# Tuning a minibinder against an OmpA family protein

The target was an OmpA family protein from Streptomycetaceae, possibly just one domain of it.

Target sequence: MDPNDPDLKMPDGGTLGPSKVLDIVQVVEDLGGEERREDSNADIKFALQAEVLFGKDSAKLSSAANARIAAIAEEIKKQNATKVRVFGFTDNLGSSAHGDVLSKQRADAVHGVLSKELGPTVTYEIRGYGEQYPIASNSNEEGRKKNRRVEVSFPRGEGS

Starting binder, 79 residues: MKKRFYKLPLGEGNYIEIDRSADLDDKPTSVKAEFYDVKKKKFIEFTILVIMENGKLIVLGATPEEFLSDLPIELDFDD

Backbone model:
Amino acid sequence: MDPNDPDLKMPDGGTLGPSKVLDIVQVVEDLGGEERREDSNADIKFALQAEVLFGKDSAKLSSAANARIAAIAEEIKKQNATKVRVFGFTDNLGSSAHGDVLSKQRADAVHGVLSKELGPTVTYEIRGYGEQYPIASNSNEEGRKKNRRVEVSFPRGEGS
Amino acid sequence: MKKRFYKLPLGEGNYIEIDRSADLDDKPTSVKAEFYDVKKKKFIEFTILVIMENGKLIVLGATPEEFLSDLPIELDFDD
């Protein structure tokens, strides 16, 4: 596509050419953002919106959540991963202290399902980060929905 | 339906997102992107001029111009 932005500028006196090799993460996301998968060279990360996993302001898993978490467990098995990270996040509404607690409780709940599916040979890092690392704008509800999430990440297997 | 995009981590939690639906090749192409600035905790939309060459993404420029100084992306004066 041709540039249509008249404000696009190049530094004067520069020569076009390679300046930097950038790592690329491939992302596949449901249109509503309910589930997002990110594949880097080293890791696979799933992000599930809190509304898909839990009730409002709750860390109690919904019945639909178990199937999504089980599917993630199957991918962990496929990759032969033995280290899994489970991180919870909130939007920026409410108190920071409440978000820290809720995000940890949510990560713990997801870990509970994963550990039943994967057994004792997998080790976990489980954290609640509250509002600290948004992935979308907190200025509108659509972005806040994306920020209210649990992320599950693990190393890629070389043979997959 | 699903959407697909590239995420370009820039270090320290900063990153850029680019819609993968655009065909990128060795011709300079302007694309819309979103930058997450970890320090400001804000998403910023901007335009970048890019080439995809040998599986690498090369950033040639950005708009607004002041955005180049806020990013760790530099134009390389080597060939």

The site ran along the target's strand residues K20–L22 and V25–D30, taking in nearby loops, R36 and E38, and a patch at P134–S137. Binder strands lay alongside it, mixing backbone hydrogen bonds with hydrophobic packing.

All structures and binding outcomes here were predicted by computer, not measured. A script chose the replacements, and each mutant was built on and compared with the baseline, the best design up to that point.

## K3R

With K3R, the binder was predicted to bind better. Arginine kept lysine's backbone hydrogen bond and salt bridge with target E29, and its packing moved from E29 to L31. It also no longer sat near the target's positive K146, which may have eased repulsion. This became the baseline.

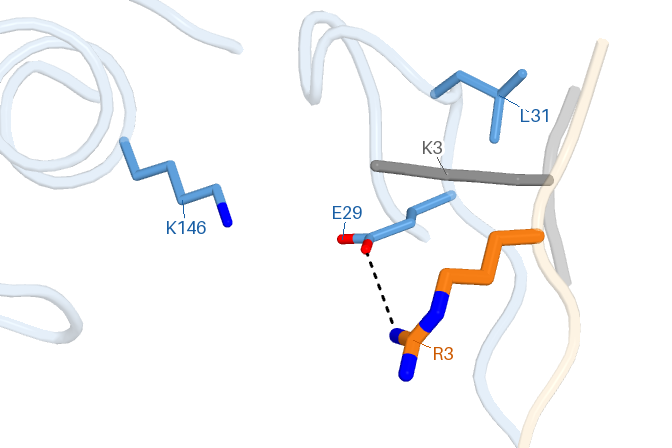
K3R with target E29, L31 and K146; in close-ups, the old side chain is gray, the new one orange and target residues blue. Only one of the repeated predictions is pictured each time, with dashes for its possible hydrogen bonds; the description keeps to bonds found in a majority of the models.

## M1F + F5H + L71Y

The computed verdict on M1F + F5H + L71Y was a loss. Binder M1 and F5 had hydrogen-bonded to the target backbone at L31 and V27, while L71 packed against target K20. The mutant could not be placed confidently. Polar histidine may have suited V27 poorly, but any of the replacements could have been responsible.

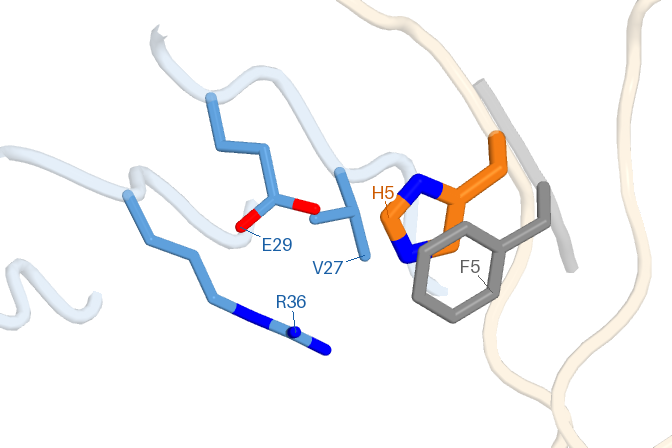
F5H with target V27, E29 and R36.

## V59Q

V59Q performed worse than the baseline in the prediction. Glutamine retained valine's backbone bond to target K20 and its packing on L22. Surrounding contacts reshuffled: some appeared, but binder L10 left target L22, M52 left target I24, and K56 lost its salt bridge to target D23. A polar amide probably fitted this greasy spot less well than strand-favoring valine.

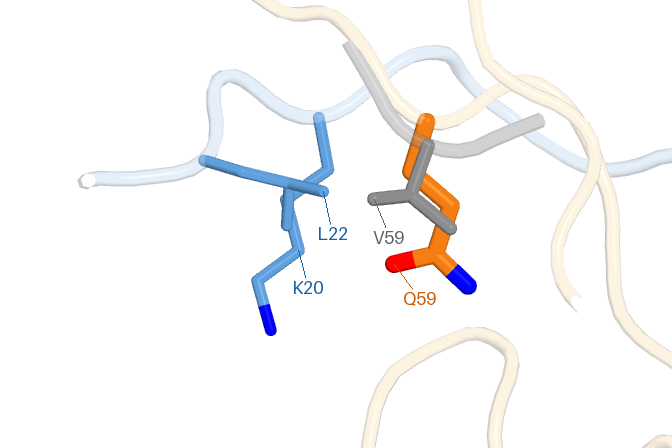
V59Q with target K20 and L22.

## F43I + D78I

The modelled consequence of F43I + D78I was weaker binding. Neither position, one in a strand and one in the binder's tail, touched the target consistently in the baseline, yet the mutant had no reliable pose. The contacts did not explain it.

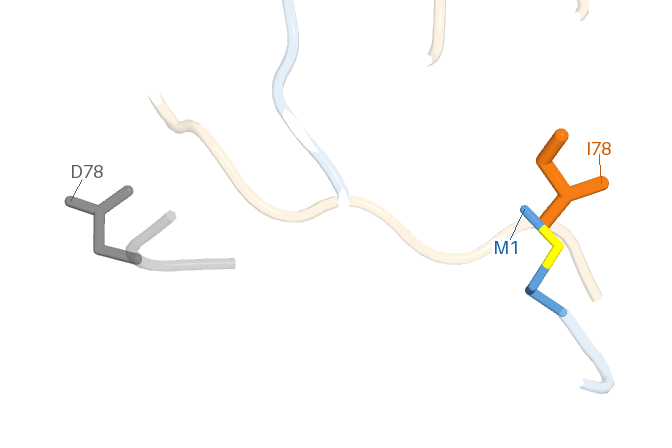
D78I with target M1, the mutant laid onto the earlier design's pose.

## A62L

As for A62L, predicted binding ended up worse. Alanine had grazed target M10, G14 and T15, and the larger leucine only brushed M10 and T15. Next door, binder T63 lost its hydrogen bond to target G14, suggesting that the bulk disturbed the fit against this loop.

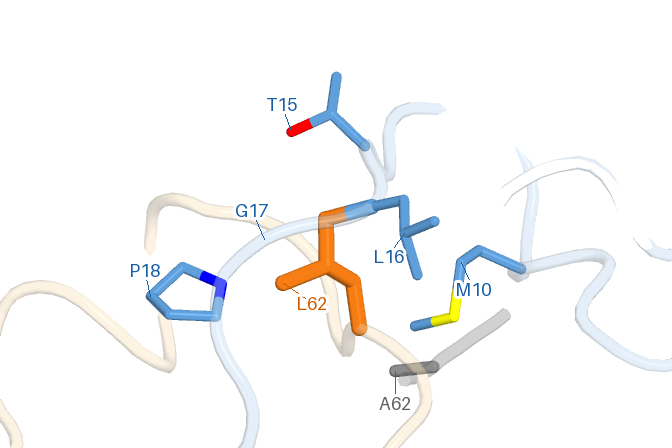
A62L with target M10 and T15–P18, the old binder laid onto the new pose.

## T63P

T63P came out as a predicted loss. Threonine had packed against target G14 and hydrogen-bonded to its backbone, and with proline no confident complex emerged. Proline has neither a hydroxyl nor a backbone NH to donate, and it distorts strands, so either effect could have loosened this end.

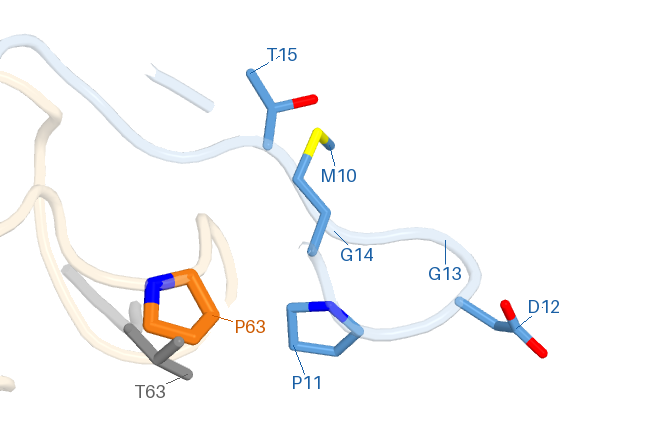
T63P with target M10 through T15.

## F43I + L57I

Against the target, F43I + L57I was predicted to outperform the baseline. Position 43 remained without a steady contact. I57, like leucine, bonded to the backbone of target L22 and packed on I24. Binder L8 also reached target I24, while L75 left target K20. Isoleucine's preference for strands may have helped, though the replacements were not separated. Both were carried forward.

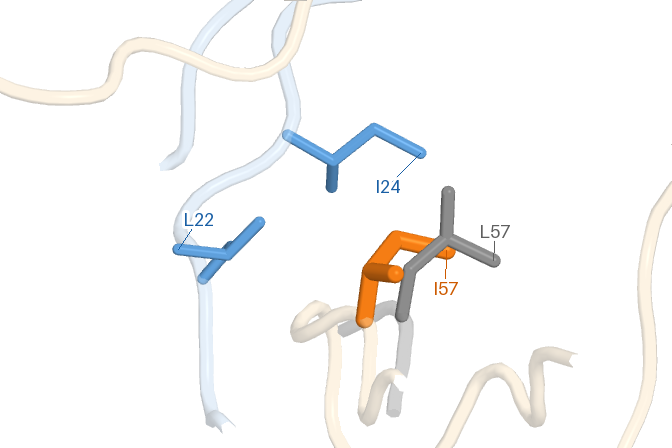
L57I with target L22 and I24.

## P9Y + A62L

P9Y + A62L brought a large drop in computed binding. Binder P9 had rested on target V25, and A62 now had a backbone bond to target T15. The mutant lacked a dependable pose. A62L had already hurt an earlier baseline, and bulky tyrosine may have added to the damage.

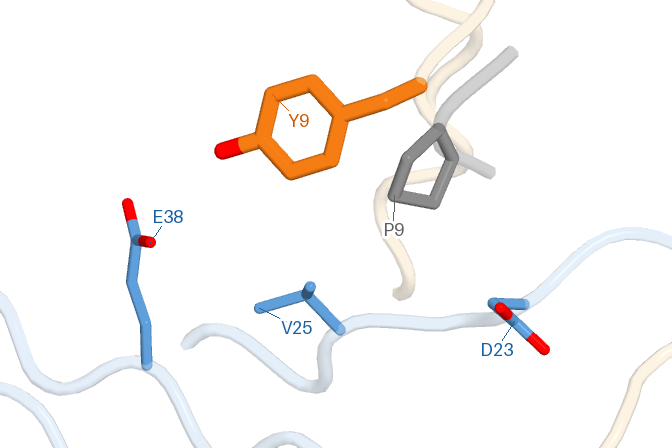
P9Y with target D23, V25 and E38.

## M1I + L8K + K56H

With M1I + L8K + K56H, the binder was expected to bind far worse, and its position became uncertain. Binder M1 had held target L31, L8 had packed on target L22 and I24, and K56 had touched target V21 and paired with D23. Lysine brought charge to a hydrophobic patch, while mostly neutral histidine would make a poor salt bridge. Either could have contributed.

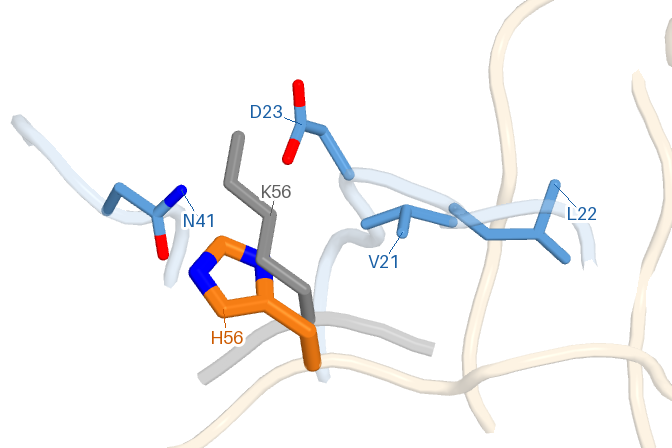
K56H with target V21, L22, D23 and N41.

## F5Y + Y6F

The predicted verdict on F5Y + Y6F was neutral. Position 5 kept its backbone bond to target V27 and its packing on V27 and E29, and position 6 stayed against target I24 and Q26. Neither hydroxyl seemed to matter much. The baseline stood.

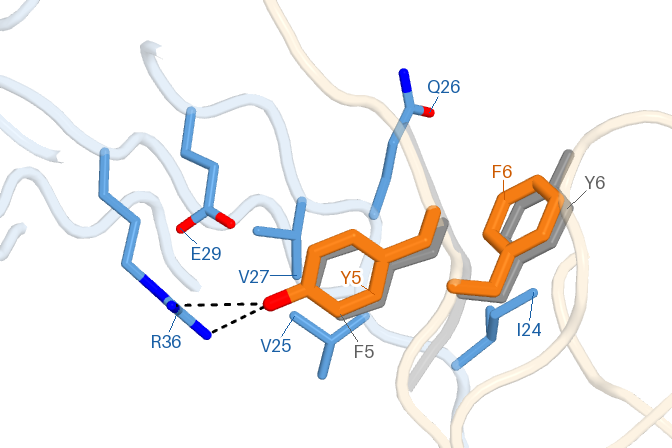
F5Y + Y6F with target I24–V27, E29 and R36.

## P9S + L60M

P9S + L60M fell short of the baseline in the model. Small, polar serine gave up proline's packing on target V25. Binder L60 had packed on target M1 and bonded to the G17 backbone, whereas methionine merely skimmed L16, G17 and S19. A new contact between binder L75 and target V21 apparently did not compensate.

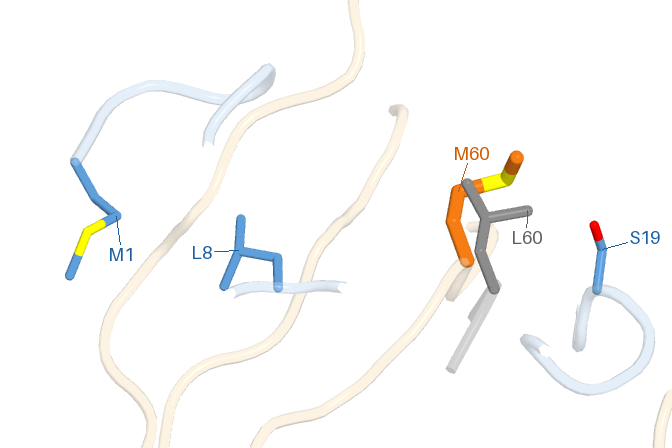
L60M with target M1, L8 and S19.

## R4Y + F5L + D78I

The computed effect of R4Y + F5L + D78I was a gain. Tyrosine took over arginine's packing on target V28, plausibly a better match for a nonpolar side chain. L5 kept the backbone bond and packing with target V27 but let go of E29, and position 78 still had no steady partner.

Elsewhere, binder E17 formed a salt bridge with target R36, and K7 packed on target E38 while nearing the like-charged K45. No single replacement could be credited, and all three entered the baseline.

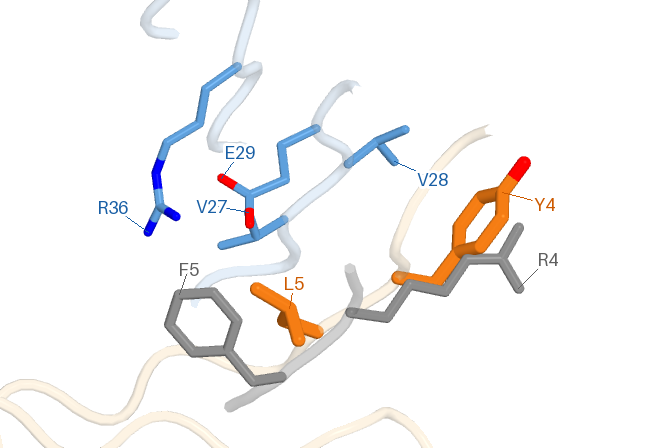
R4Y + F5L with target V27, V28, E29 and R36.

## I48L

As for I48L, the binder ended up with weaker predicted binding. Neither side chain made lasting contact with the target, so the interface offered no explanation. Leucine may have supported the binder's own strand less well.

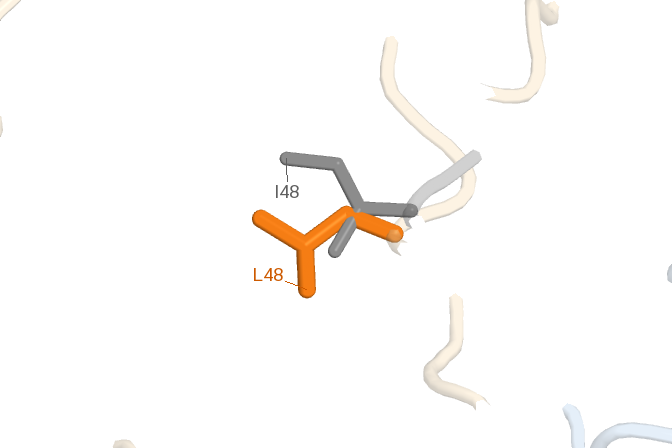
I48L, with no target residue close enough to draw.

## L8A + A62T + E65D

L8A + A62T + E65D registered as a large predicted loss. Alanine still touched target L22 but no longer reached I24. T62 lost alanine's backbone bond to target T15 and only grazed K9, while D65 lost glutamate's faint touch on target G13. The binder shifted, and its L10 and L60 came away from target L22 and G17. The cause may have lain at either end of the interface.

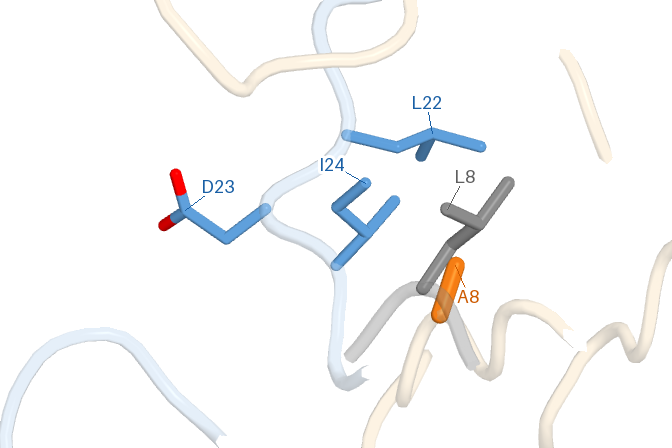
L8A with target L22, D23 and I24.

## L8W + P9K + Y15D

L8W + P9K + Y15D performed far below the baseline in the prediction, with no trustworthy pose. Binder L8 and P9 had covered target L22, I24 and V25, while Y15 barely reached target I135. Tryptophan may have been too large, or lysine too polar, for that hydrophobic stretch. Aspartate might also have weakened the binder's own strand.

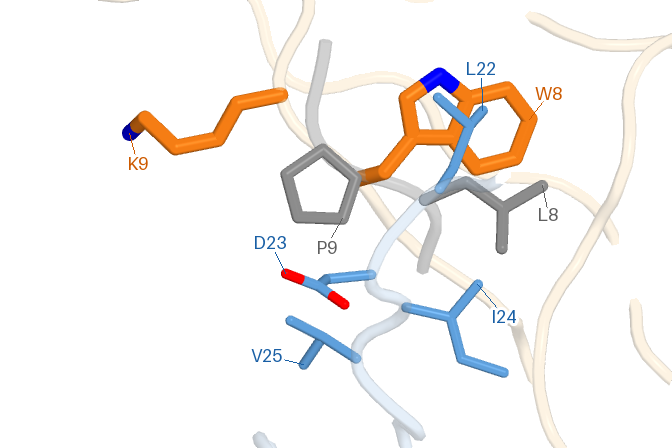
L8W + P9K with target L22 through V25.

## K42D + I48L

For K42D + I48L, the modelled result was much weaker binding. Neither position steadily touched the target before or after, yet binder P28, L49 and L60 lost their contacts with target D7, M10 and G17. I48L alone had cost less on this baseline, so the charge reversal probably added indirect harm.

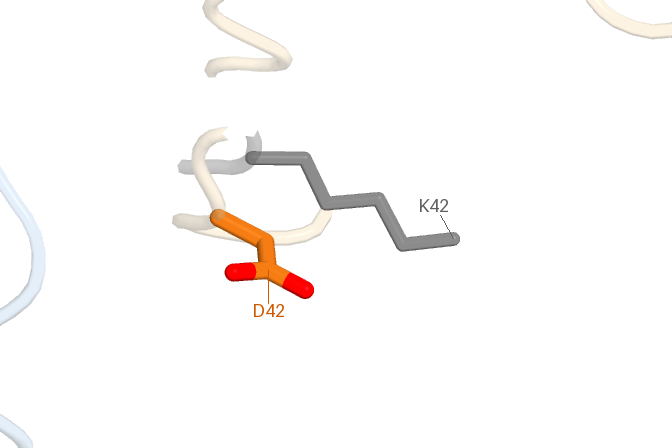
K42D, with no target residue close enough to draw.

## R3K + K41W

With R3K + K41W, the binder was predicted to bind better. Restoring lysine at position 3 preserved the contacts with target E29 and L31. K41 had touched only target P134, but tryptophan's broad ring spread across P134, I135, A136 and S137. Binder M52 regained target I24, while K7 moved off target E38 and away from K45. The wider packing made K41W the likelier contributor, though it was never tested alone. Both replacements were kept.

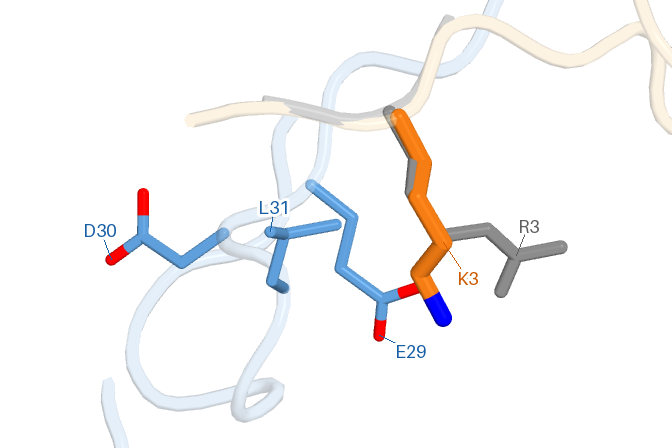
R3K with target E29, D30 and L31.

## M1Q + L60D + D79N

The computed verdict on M1Q + L60D + D79N was a loss. Glutamine kept methionine's contacts with target L31, and position 79 stayed free of steady contact. D60 traded leucine's backbone bond to target G17 for a hydrogen bond to S19. The pose moved, and binder P28 and L49 left target L8 and M10, making L60D the main suspect.

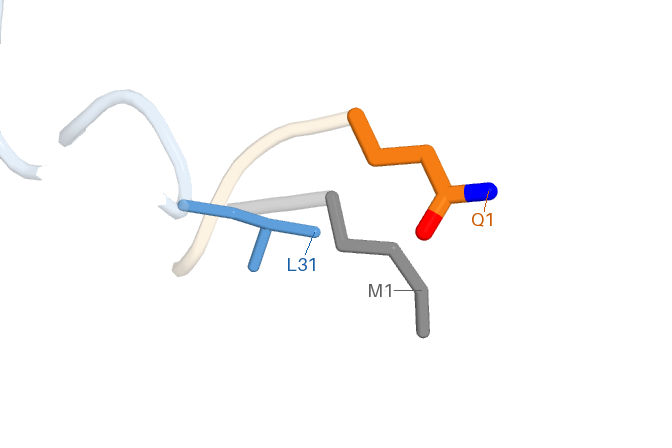
M1Q with target L31.

## The best design

The R3K + K41W mutant was the overall best, with a confidently modelled interface and far better predicted binding than the start. Its net changes were R4Y + F5L + K41W + F43I + L57I + D78I.

Final sequence: MKKYLYKLPLGEGNYIEIDRSADLDDKPTSVKAEFYDVKKWKIIEFTILVIMENGKIIVLGATPEEFLSDLPIELDFID

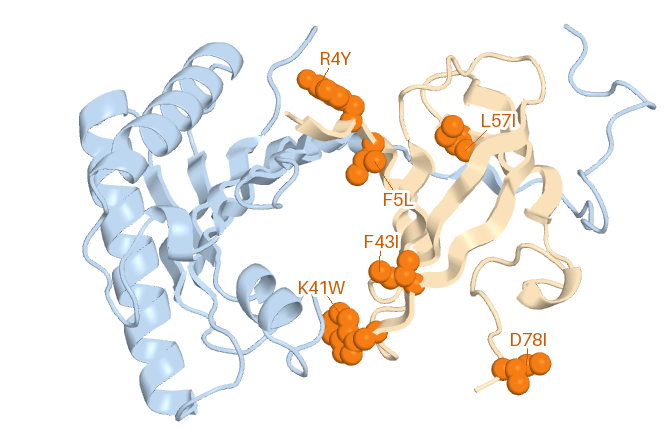
The final complex, with the target pale blue, the binder pale orange and side chains that differ from the start as orange spheres.

## What this target wants

The predictions favored backbone pairing along two stretches. Binder positions 1, 3, 5 and 7 bonded to target L31, E29, V27 and V25, while 57, 59, 60 and 62 bonded to target L22, K20, G17 and T15.

Around these, they favored hydrophobic side chains: binder L8, L10, I57 and V59 on target L22 and I24, P9 on target V25, and aromatics at 4 and 6. Position 5 accepted leucine or an aromatic ring, and tryptophan at 41 covered the target's P134–S137 patch. Complementary charges completed the fit, with binder K2, K3 (or R3), K7, K56 and E17 facing target D30, E29, E38, D23 and R36.

The models argued against glutamine at binder position 59, bulk at 62, proline at 63 and, despite their distance from the target, I48L and probably K42D. Every mutant altering binder L8, P9 or L60 also lost ground, although always alongside other replacements.